# Shaping a Minibinder for an MmcQ/YjbR Family Protein

The target is an MmcQ/YjbR family DNA-binding protein from Acidobacteriota. Its binding site spans strands, loops and a helical segment, mixing aromatic side chains with charged, mostly basic ones. The binder has 63 residues and three helices.

Target sequence: MDLDAIRAFCLSFPRATENLRWGEELCFKVGGKLFAVVGLGSVPQRITFKCSPETFAELTEREGIAPAAYAGRYKWATLEDLDVLSDAKLREAISNSYRMVAAKAKPANRRAKSRKQRPRTAKWTPVI

Starting binder: NNISMDPEEIIEEAIDDYEEAEDKEDFYVLLSIVYQRMLKKIDKEVLEELMKKVMKAIEELEQ

Predicted complex (target, then binder):
Amino acid sequence: MDLDAIRAFCLSFPRATENLRWGEELCFKVGGKLFAVVGLGSVPQRITFKCSPETFAELTEREGIAPAAYAGRYKWATLEDLDVLSDAKLREAISNSYRMVAAKAKPANRRAKSRKQRPRTAKWTPVI
Amino acid sequence: NNISMDPEEIIEEAIDDYEEAEDKEDFYVLLSIVYQRMLKKIDKEVLEELMKKVMKAIEELEQ
């Protein structure tokens, strides 16, 4: 898959967002939590995503796939090139990462927000 | 040149990333990616010394 295809696929998931961090890291999040990151500052470009323990063990044995430094204990793997996996395998890996992360990032239910909470911007909360 | 990297800016970005992350897993994922990027740009010995300072600063926030 190329970068544009990966971006489109990641953003197709419910509530998925994209932002650029550290100038060169394209982050895909759900509920404020990462599920995939593309390193734009490398040639070839890299992708990092969360794995199940079983998938992590399988993928990190392959040439061009390694545990993410500092994050291997959380079962994040890095592909050294976007083409290390077939398109079908990469889509499956990203989907599984999304599902695992989304389950932990579930939004508060609608009942918990009934009090019209708007605290994130300064416009409706006057500052003294 | 990579030798002009400002350690204080790197530490400040790491603190911001840690504070913005809802759990520390996300912080370590971003740290991993930044580490890999820097490993290609500066000496590994210099990078490891910087990473020690970053980890110390984060540990102090966790306490």
């Amino acid at each position: 898959m190329d970068l544009d295809a990966i971006r489109a696929f990641c953003l197709s998931f419910p509530r998925a967002t994209e932002n650029l961090r550290w100038g060169e890291e394209l982050c895909f999040k759900v509920g404020g939590k990462l599920f995939a990151v593309v390193g734009l500052g490398s040639v070839p470009q890299r992708i990092t995503f969360k794995c199940s323990p079983e998938t992590f063990a399988e993928l990190t044995e392959r040439e061009g796939i390694a545990p993410a430094a500092y994050a291997g204990r959380y079962k994040w793997a890095t592909l050294e090139d976007l083409d290390v996996l077939s398109d079908a395998k990469l889509r499956e890996a990203i989907s599984n990462s999304y599902r695992m992360v989304a389950a932990k990032a579930k939004p508060a239910n609608r009942r918990a927000k009934s009090r019209k909470q708007r605290p994130r911007t300064a416009k409706w909360t006057p500052v003294i | 040149n990579n030798i002009s990297m400002d350690p204080e800016e790197i530490i400040e970005e790491a603190i911001d990333d840690y504070e913005e992350a809802e759990d520390k897993e996300d912080f370590y994922v971003l740290l991993s990616i930044v580490y890999q990027r820097m490993l290609k740009k500066i000496d590994k010995e210099v990078l490891e010394e910087l990473m020690k300072k970053v980890m110390k600063a984060i540990e102090e926030l966790e306490q």

Every structure and effect described here comes from computational prediction rather than measurement. Each mutant is compared with the template, meaning the best design up to that point.

## The polar margins

The E20D mutant, altered in helix 1, is predicted to keep the binding strength of the template. Binder Glu20 has no consistent partner, while the shorter Asp20 makes a backbone hydrogen bond with target Lys113. The charge is conserved, the bond brings no evident benefit, and Glu20 stays.

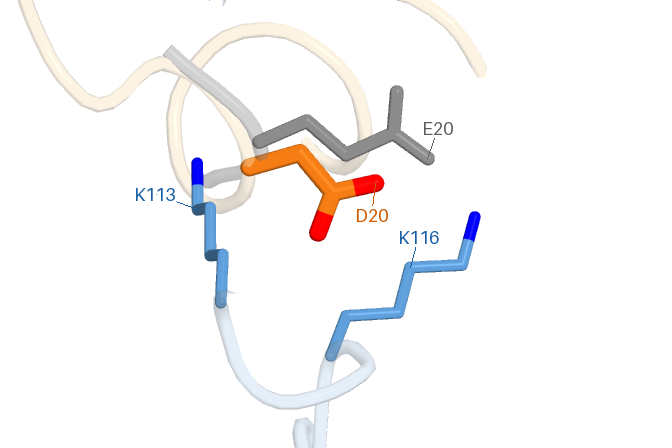
E20D beside target Lys113 and Lys116, with the old binder overlaid on the new pose, the old side chain gray, the new one orange and target residues blue. Here and below, any dashes link polar atoms that lie close in one sampled model; only those that persist from model to model count as bonds in the text.

With K40Y, in helix 2, modelled binding is essentially unchanged. Binder Lys40 sits near the like charge of target Arg46, whereas tyrosine rests against that arginine and hydrogen-bonds to it. The exchange looks attractive locally but yields no net gain and is not kept.

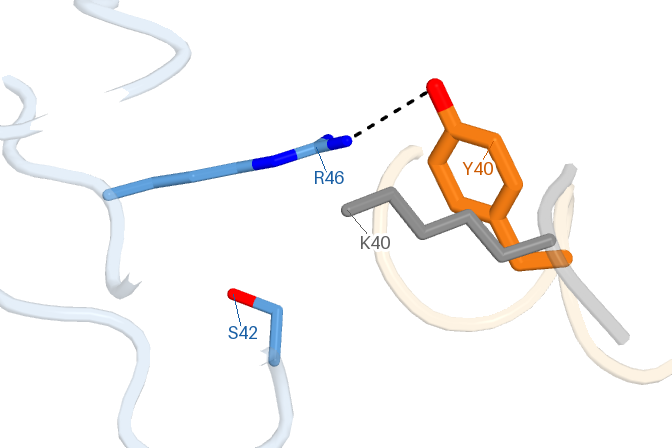
K40Y with target Ser42 and Arg46.

Should Q36G be made, recognition of the target is expected to continue unaltered. Binder Gln36, in helix 2, only grazes target Arg46 and Ala69, and glycine still grazes Arg46. The side chain apparently contributes little at this stage, and the template stands.

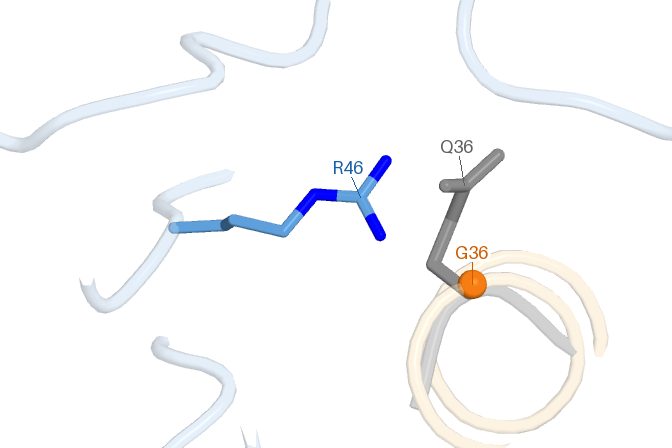
Q36G near target Arg46, with the old binder overlaid on the new pose.

## The tyrosine patch

For Y28W, the predicted binding outlook is neutral. Binder Tyr28, in helix 2, lies against target Tyr70 and Tyr74, and tryptophan does the same. One large ring seems to stand in for another. Despite a new salt bridge from binder Asp16 to target Arg120, the change is not adopted.

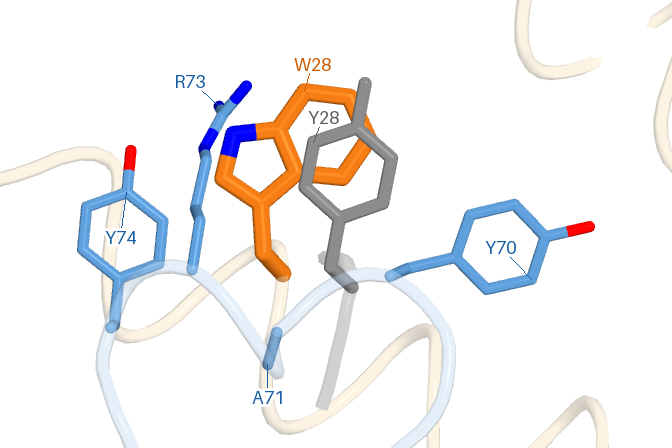
Y28W among target Tyr70, Ala71, Arg73 and Tyr74.

The interaction made by the Y28V mutant gains predicted strength over the template. Valine retains contact with target Tyr74 but gives up Tyr70. Elsewhere some hydrophobic packing is lost, while binder Asp26 gains a salt bridge to target Lys33 and binder Glu13 a hydrogen bond to the backbone of target Trp22. A compact side chain may let the helix settle better than either ring does. Y28V enters the template.

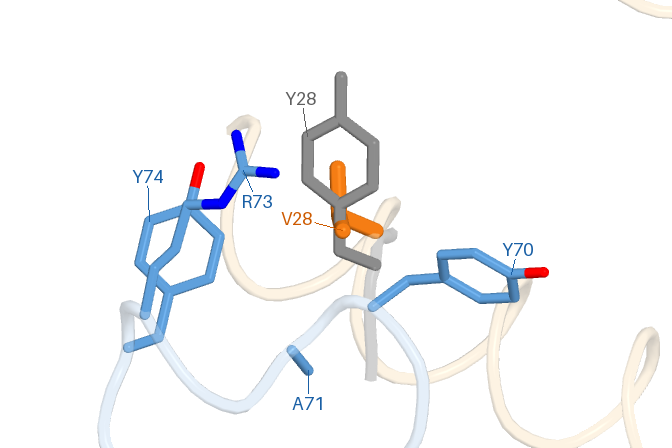
Y28V among target Tyr70, Ala71, Arg73 and Tyr74.

## The strands and the Trp22 loop of the target

With A21Y, computed binding deteriorates. Binder Ala21, in the loop after helix 1, has no regular target contact, whereas tyrosine hydrogen-bonds to target Arg21 and presses against it and Lys29. The binder moves, however, and its Ile10 and Glu13 lose target Trp22, which may outweigh the gains. Ala21 is retained.

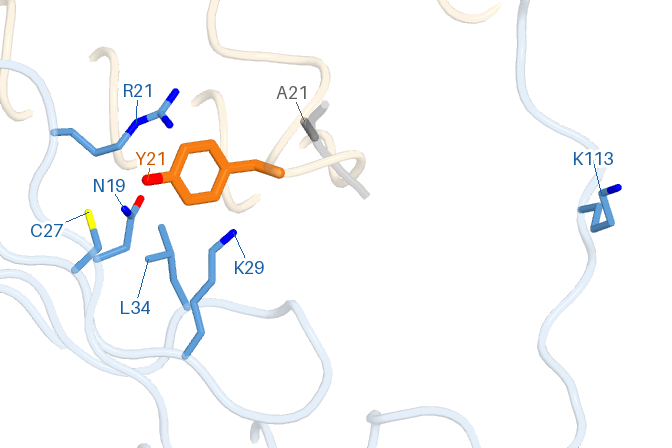
A21Y with target residues including Arg21, Cys27, Lys29 and Leu34.

If I3V is introduced, modelled recognition stays about the same. Binder Ile3, in the N-terminal loop, leans on target Trp22, which the shorter valine scarcely reaches. Binder Lys41 also loses its salt bridge to target Glu24. Neither contact appears decisive, and Ile3 remains.

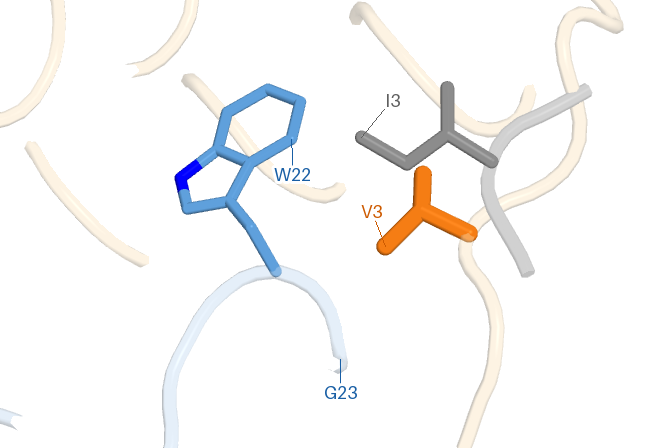
I3V beside target Trp22 and Gly23.

For I33A, the predicted binding outlook is positive. Binder Ile33, in helix 2, packs against target Glu25, Val37 and Thr48, while alanine merely brushes the first two. The binder repositions, bringing its Val28 onto target Tyr70 and Ala71 and its Val29 onto target Leu34. Removing bulk plausibly lets these neighbours seat more closely. I33A is carried forward.

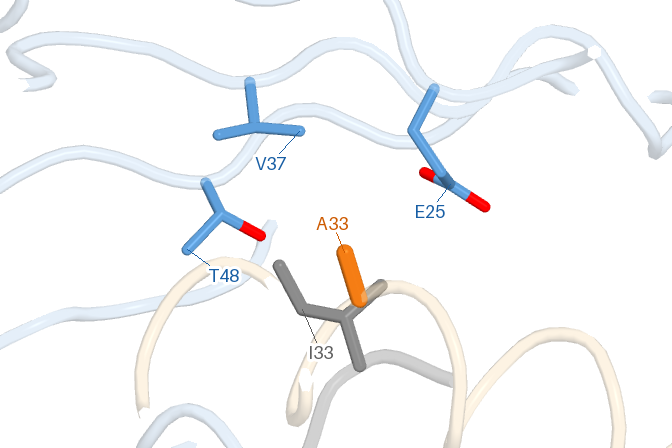
I33A facing target Glu25, Val37 and Thr48.

## The outer helices and the target's tail

The I11E mutant loses a great deal of predicted binding strength. Binder Ile11, in helix 1, meets Trp124 in the target's C-terminal tail, but glutamate finds no lasting partner. The pose changes, and salt bridges to target Arg21 and Lys33 break. A carboxylate probably cannot reproduce the fit of isoleucine, which stays.

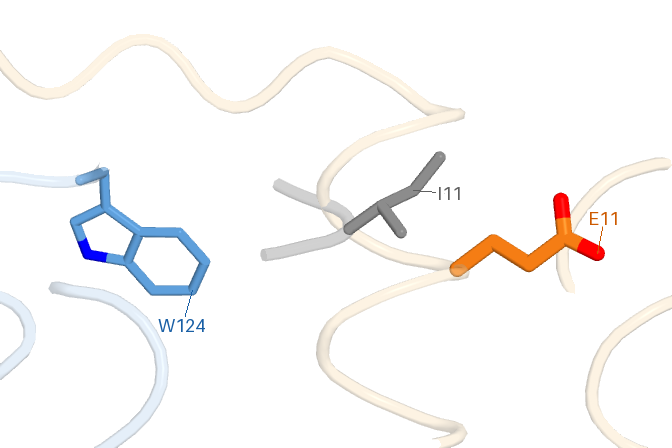
I11E with target Trp124.

With A57M, in helix 3, modelled binding deteriorates sharply. Binder Ala57 also touches target Trp124, yet the longer methionine makes no stable target contact. The binder shifts, and its Glu13 and Glu20 lose their salt bridges to target Arg21. There may be room here only for a small residue, and alanine is kept.

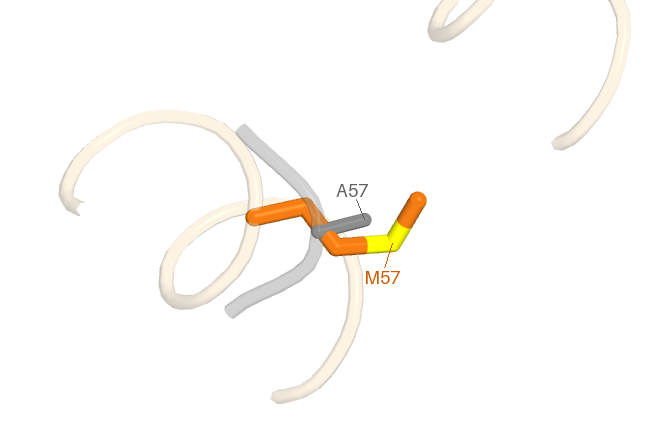
A57M with the old binder overlaid on the new pose and no target residue near enough to draw.

Should E8Y be made, recognition is expected to become far worse. Neither glutamate nor tyrosine at this helix 1 position holds on to the target. Nevertheless the pose moves, salt bridges to target Arg21 and Lys33 disappear, and binder Lys24 approaches the like charge of target Arg73. Local contacts do not explain the movement. The change is discarded.

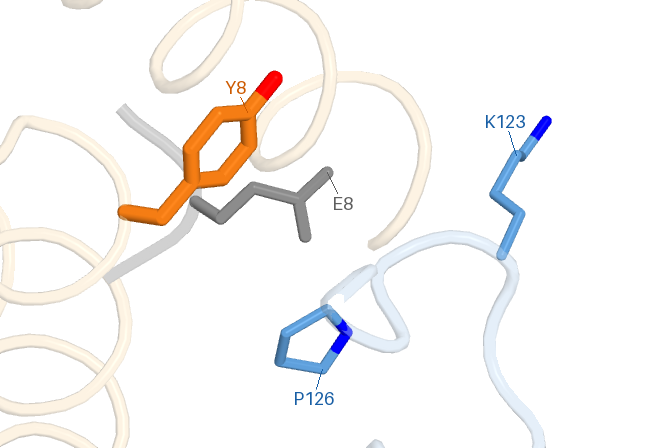
E8Y with target Lys123 and Pro126.

## The basic patches and the neighbouring tail

For D26N, the predicted binding outlook is strongly negative. Binder Asp26, early in helix 2, forms a salt bridge with target Lys33. Neutral asparagine loses it while preserving the packing against target Lys33 and Leu34 and the hydrogen bond to the Leu34 backbone. The binder also shifts, separating its Glu20 from target Arg21, so the penalty may reflect the wider rearrangement. Asp26 stays.

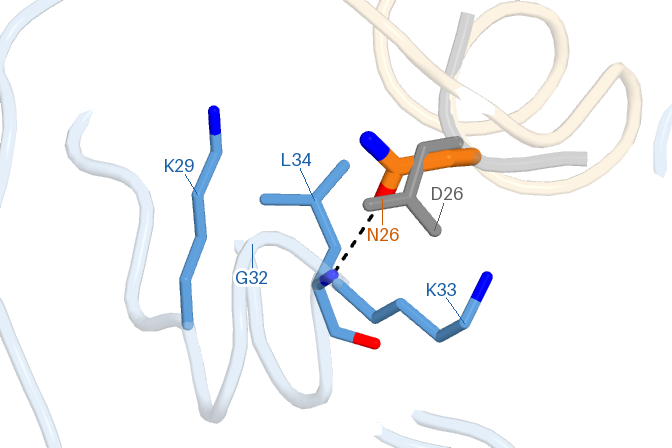
D26N beside target Lys29, Gly32, Lys33 and Leu34.

The interaction made by the E19D mutant is computed to be weaker than the template's. Binder Glu19, in helix 1, both lies along target Arg118 and pairs with its charge, whereas aspartate keeps only the salt bridge. In the altered pose, binder Lys24 nears target Arg73. Reach seems to matter as well as charge, and Glu19 is retained.

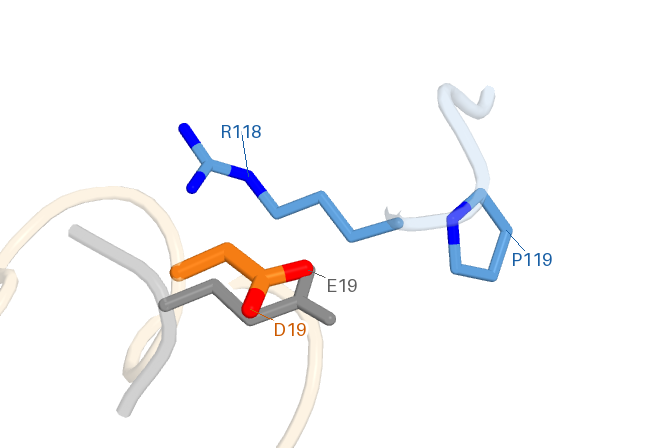
E19D with target Arg118 and Pro119.

With I11F, predicted binding falls far below that of the template. Like glutamate, phenylalanine loses the contact with target Trp124. Binder Phe27 and Leu31 move onto target Trp22, and salt bridges to target Arg21 are lost. Since charged and aromatic replacements both fare badly, the aliphatic shape of Ile11 probably matters, and it stays.

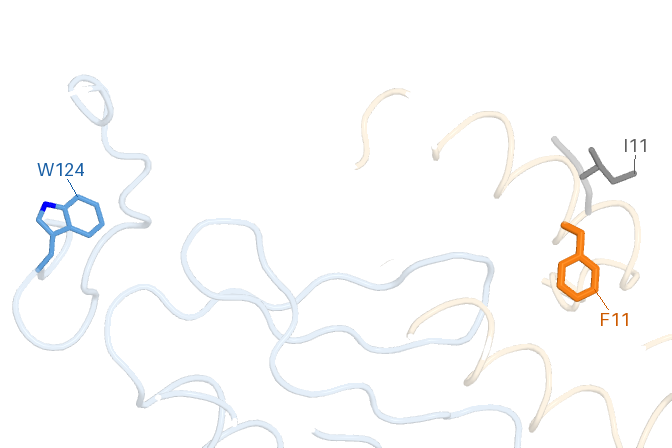
I11F with target Trp124.

If E25V is introduced, modelled recognition deteriorates. Binder Glu25, in helix 2, forms a salt bridge with target Lys50, hydrogen-bonds to target Trp76 and rests on target Tyr74. Valine preserves only the Tyr74 contact, and the pose shifts. This spot appears to need the polar interactions of a carboxylate, and the change is dropped.

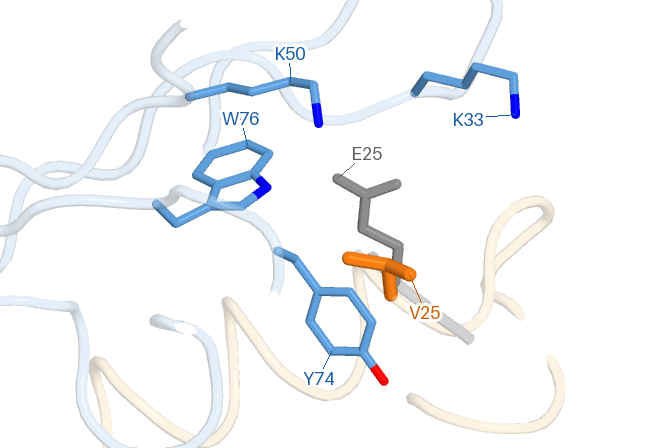
E25V among target Lys33, Lys50, Tyr74 and Trp76.

For K24E, the predicted binding outlook is strongly positive. Binder Lys24, at the start of helix 2, has no settled contact. Glutamate forms a salt bridge with target Arg73, nestles against target Trp124 and Pro126, and hydrogen-bonds to the backbone of target Val127. As the pose adjusts, binder Tyr18 also reaches Trp124, and backbone hydrogen bonds form with target Arg115. Reversing the charge likely turns a potential repulsion into an attraction and helps secure the tail. K24E joins the template.

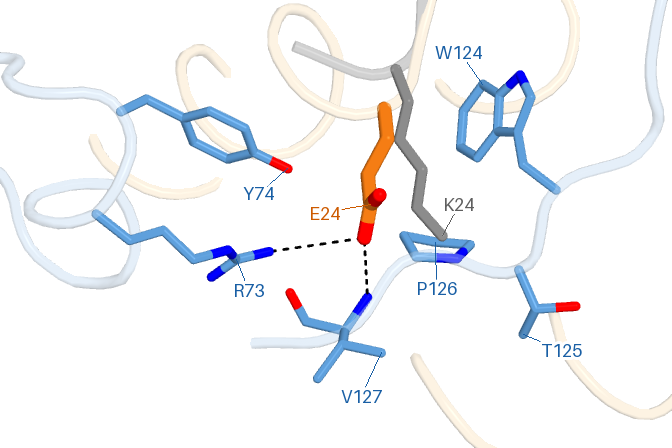
K24E with target Arg73, Tyr74 and Trp124 through Val127.

## The central face of helix 2

The D26G mutant is predicted to match the strength of this template. Glycine gives up the salt bridge to target Lys33 and the hydrogen bond to target Leu34, while binder Tyr18 gains contact with target Lys123. The contrast with D26N suggests that the charge is not always required. Binder Glu24 may now compensate, but both template and substitution differ, so the cause is uncertain. Asp26 is kept.

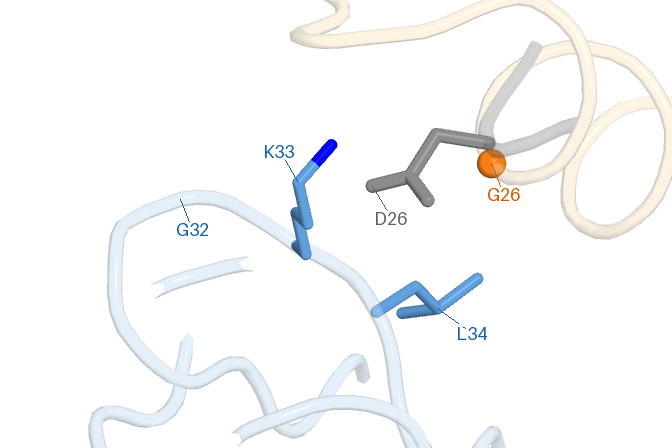
D26G beside target Gly32, Lys33 and Leu34.

With S32N, computed binding deteriorates. Binder Ser32 hydrogen-bonds to the backbone of target Ala69. Asparagine keeps that bond, adds others to target Thr48 and Thr78, and packs against target Ala68 and Ala69. However, binder Ile3 and Ile10 lose target Trp22, and binder Glu13 loses its salt bridge to target Arg21. Accommodating the larger residue may cost more elsewhere than it gains locally. Ser32 remains.

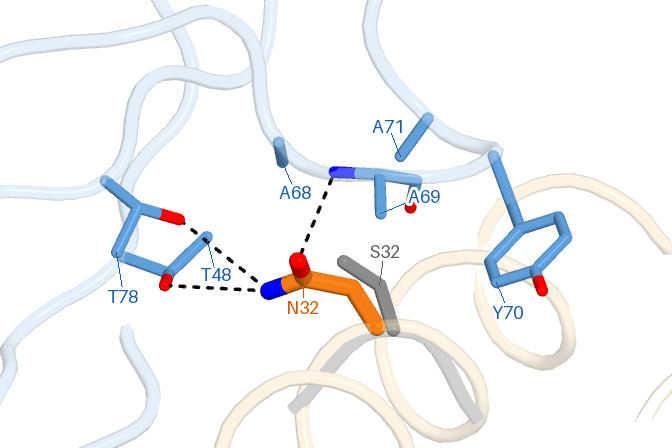
S32N with target Thr48, Ala68 through Ala71, and Thr78.

## The whole interface

The best design is K24E/Y28V/I33A. It is predicted to bind far better than the starting binder, and its interface is modelled with confidence.

Final binder: NNISMDPEEIIEEAIDDYEEAEDEEDFVVLLSAVYQRMLKKIDKEVLEELMKKVMKAIEELEQ

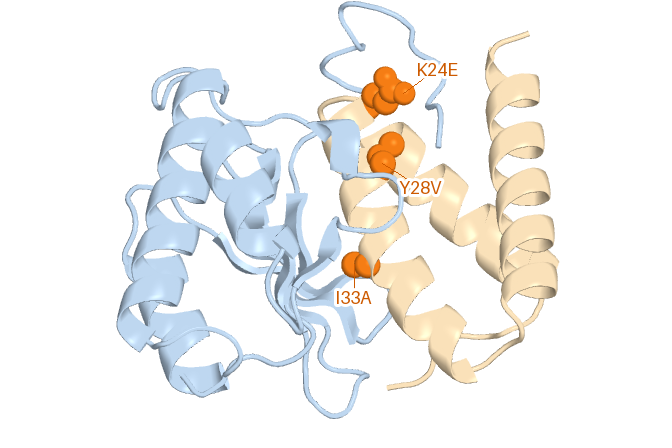
The final complex, with the target pale blue, the binder pale orange and side chains that differ from the start as orange spheres.

The predictions favor an acidic start to helix 2, with binder Glu24 meeting target Arg73 and the tail, and binder Glu25 meeting target Lys50 and Trp76. Binder Asp26 pairs with target Lys33, although glycine is tolerated in the best design. Further along, compact side chains are preferred: binder Val28 against the target's tyrosines, Ser32 at the backbone of target Ala69, and Ala33 against target Glu25.

Other modelled contacts come from positions that were not varied. Binder Glu13 and Asp17 hold target Arg21 and Trp22, binder Arg37 pairs with target Glu24 and Glu25, and binder Tyr18 and Phe27 offer aromatic surfaces to target Trp124 and Pro126.

On the binder, the predictions disfavor lysine at 24, valine at 25, asparagine at 26, a shorter acid at 19, and the bulkier residues tried at 21, 28, 32, 33 and 57. They also favor keeping Glu8 and Ile11, although neither contacts the target steadily in the final model. Extra local contacts are no guarantee of better predicted binding, so each change is best judged by its effect on the whole interface.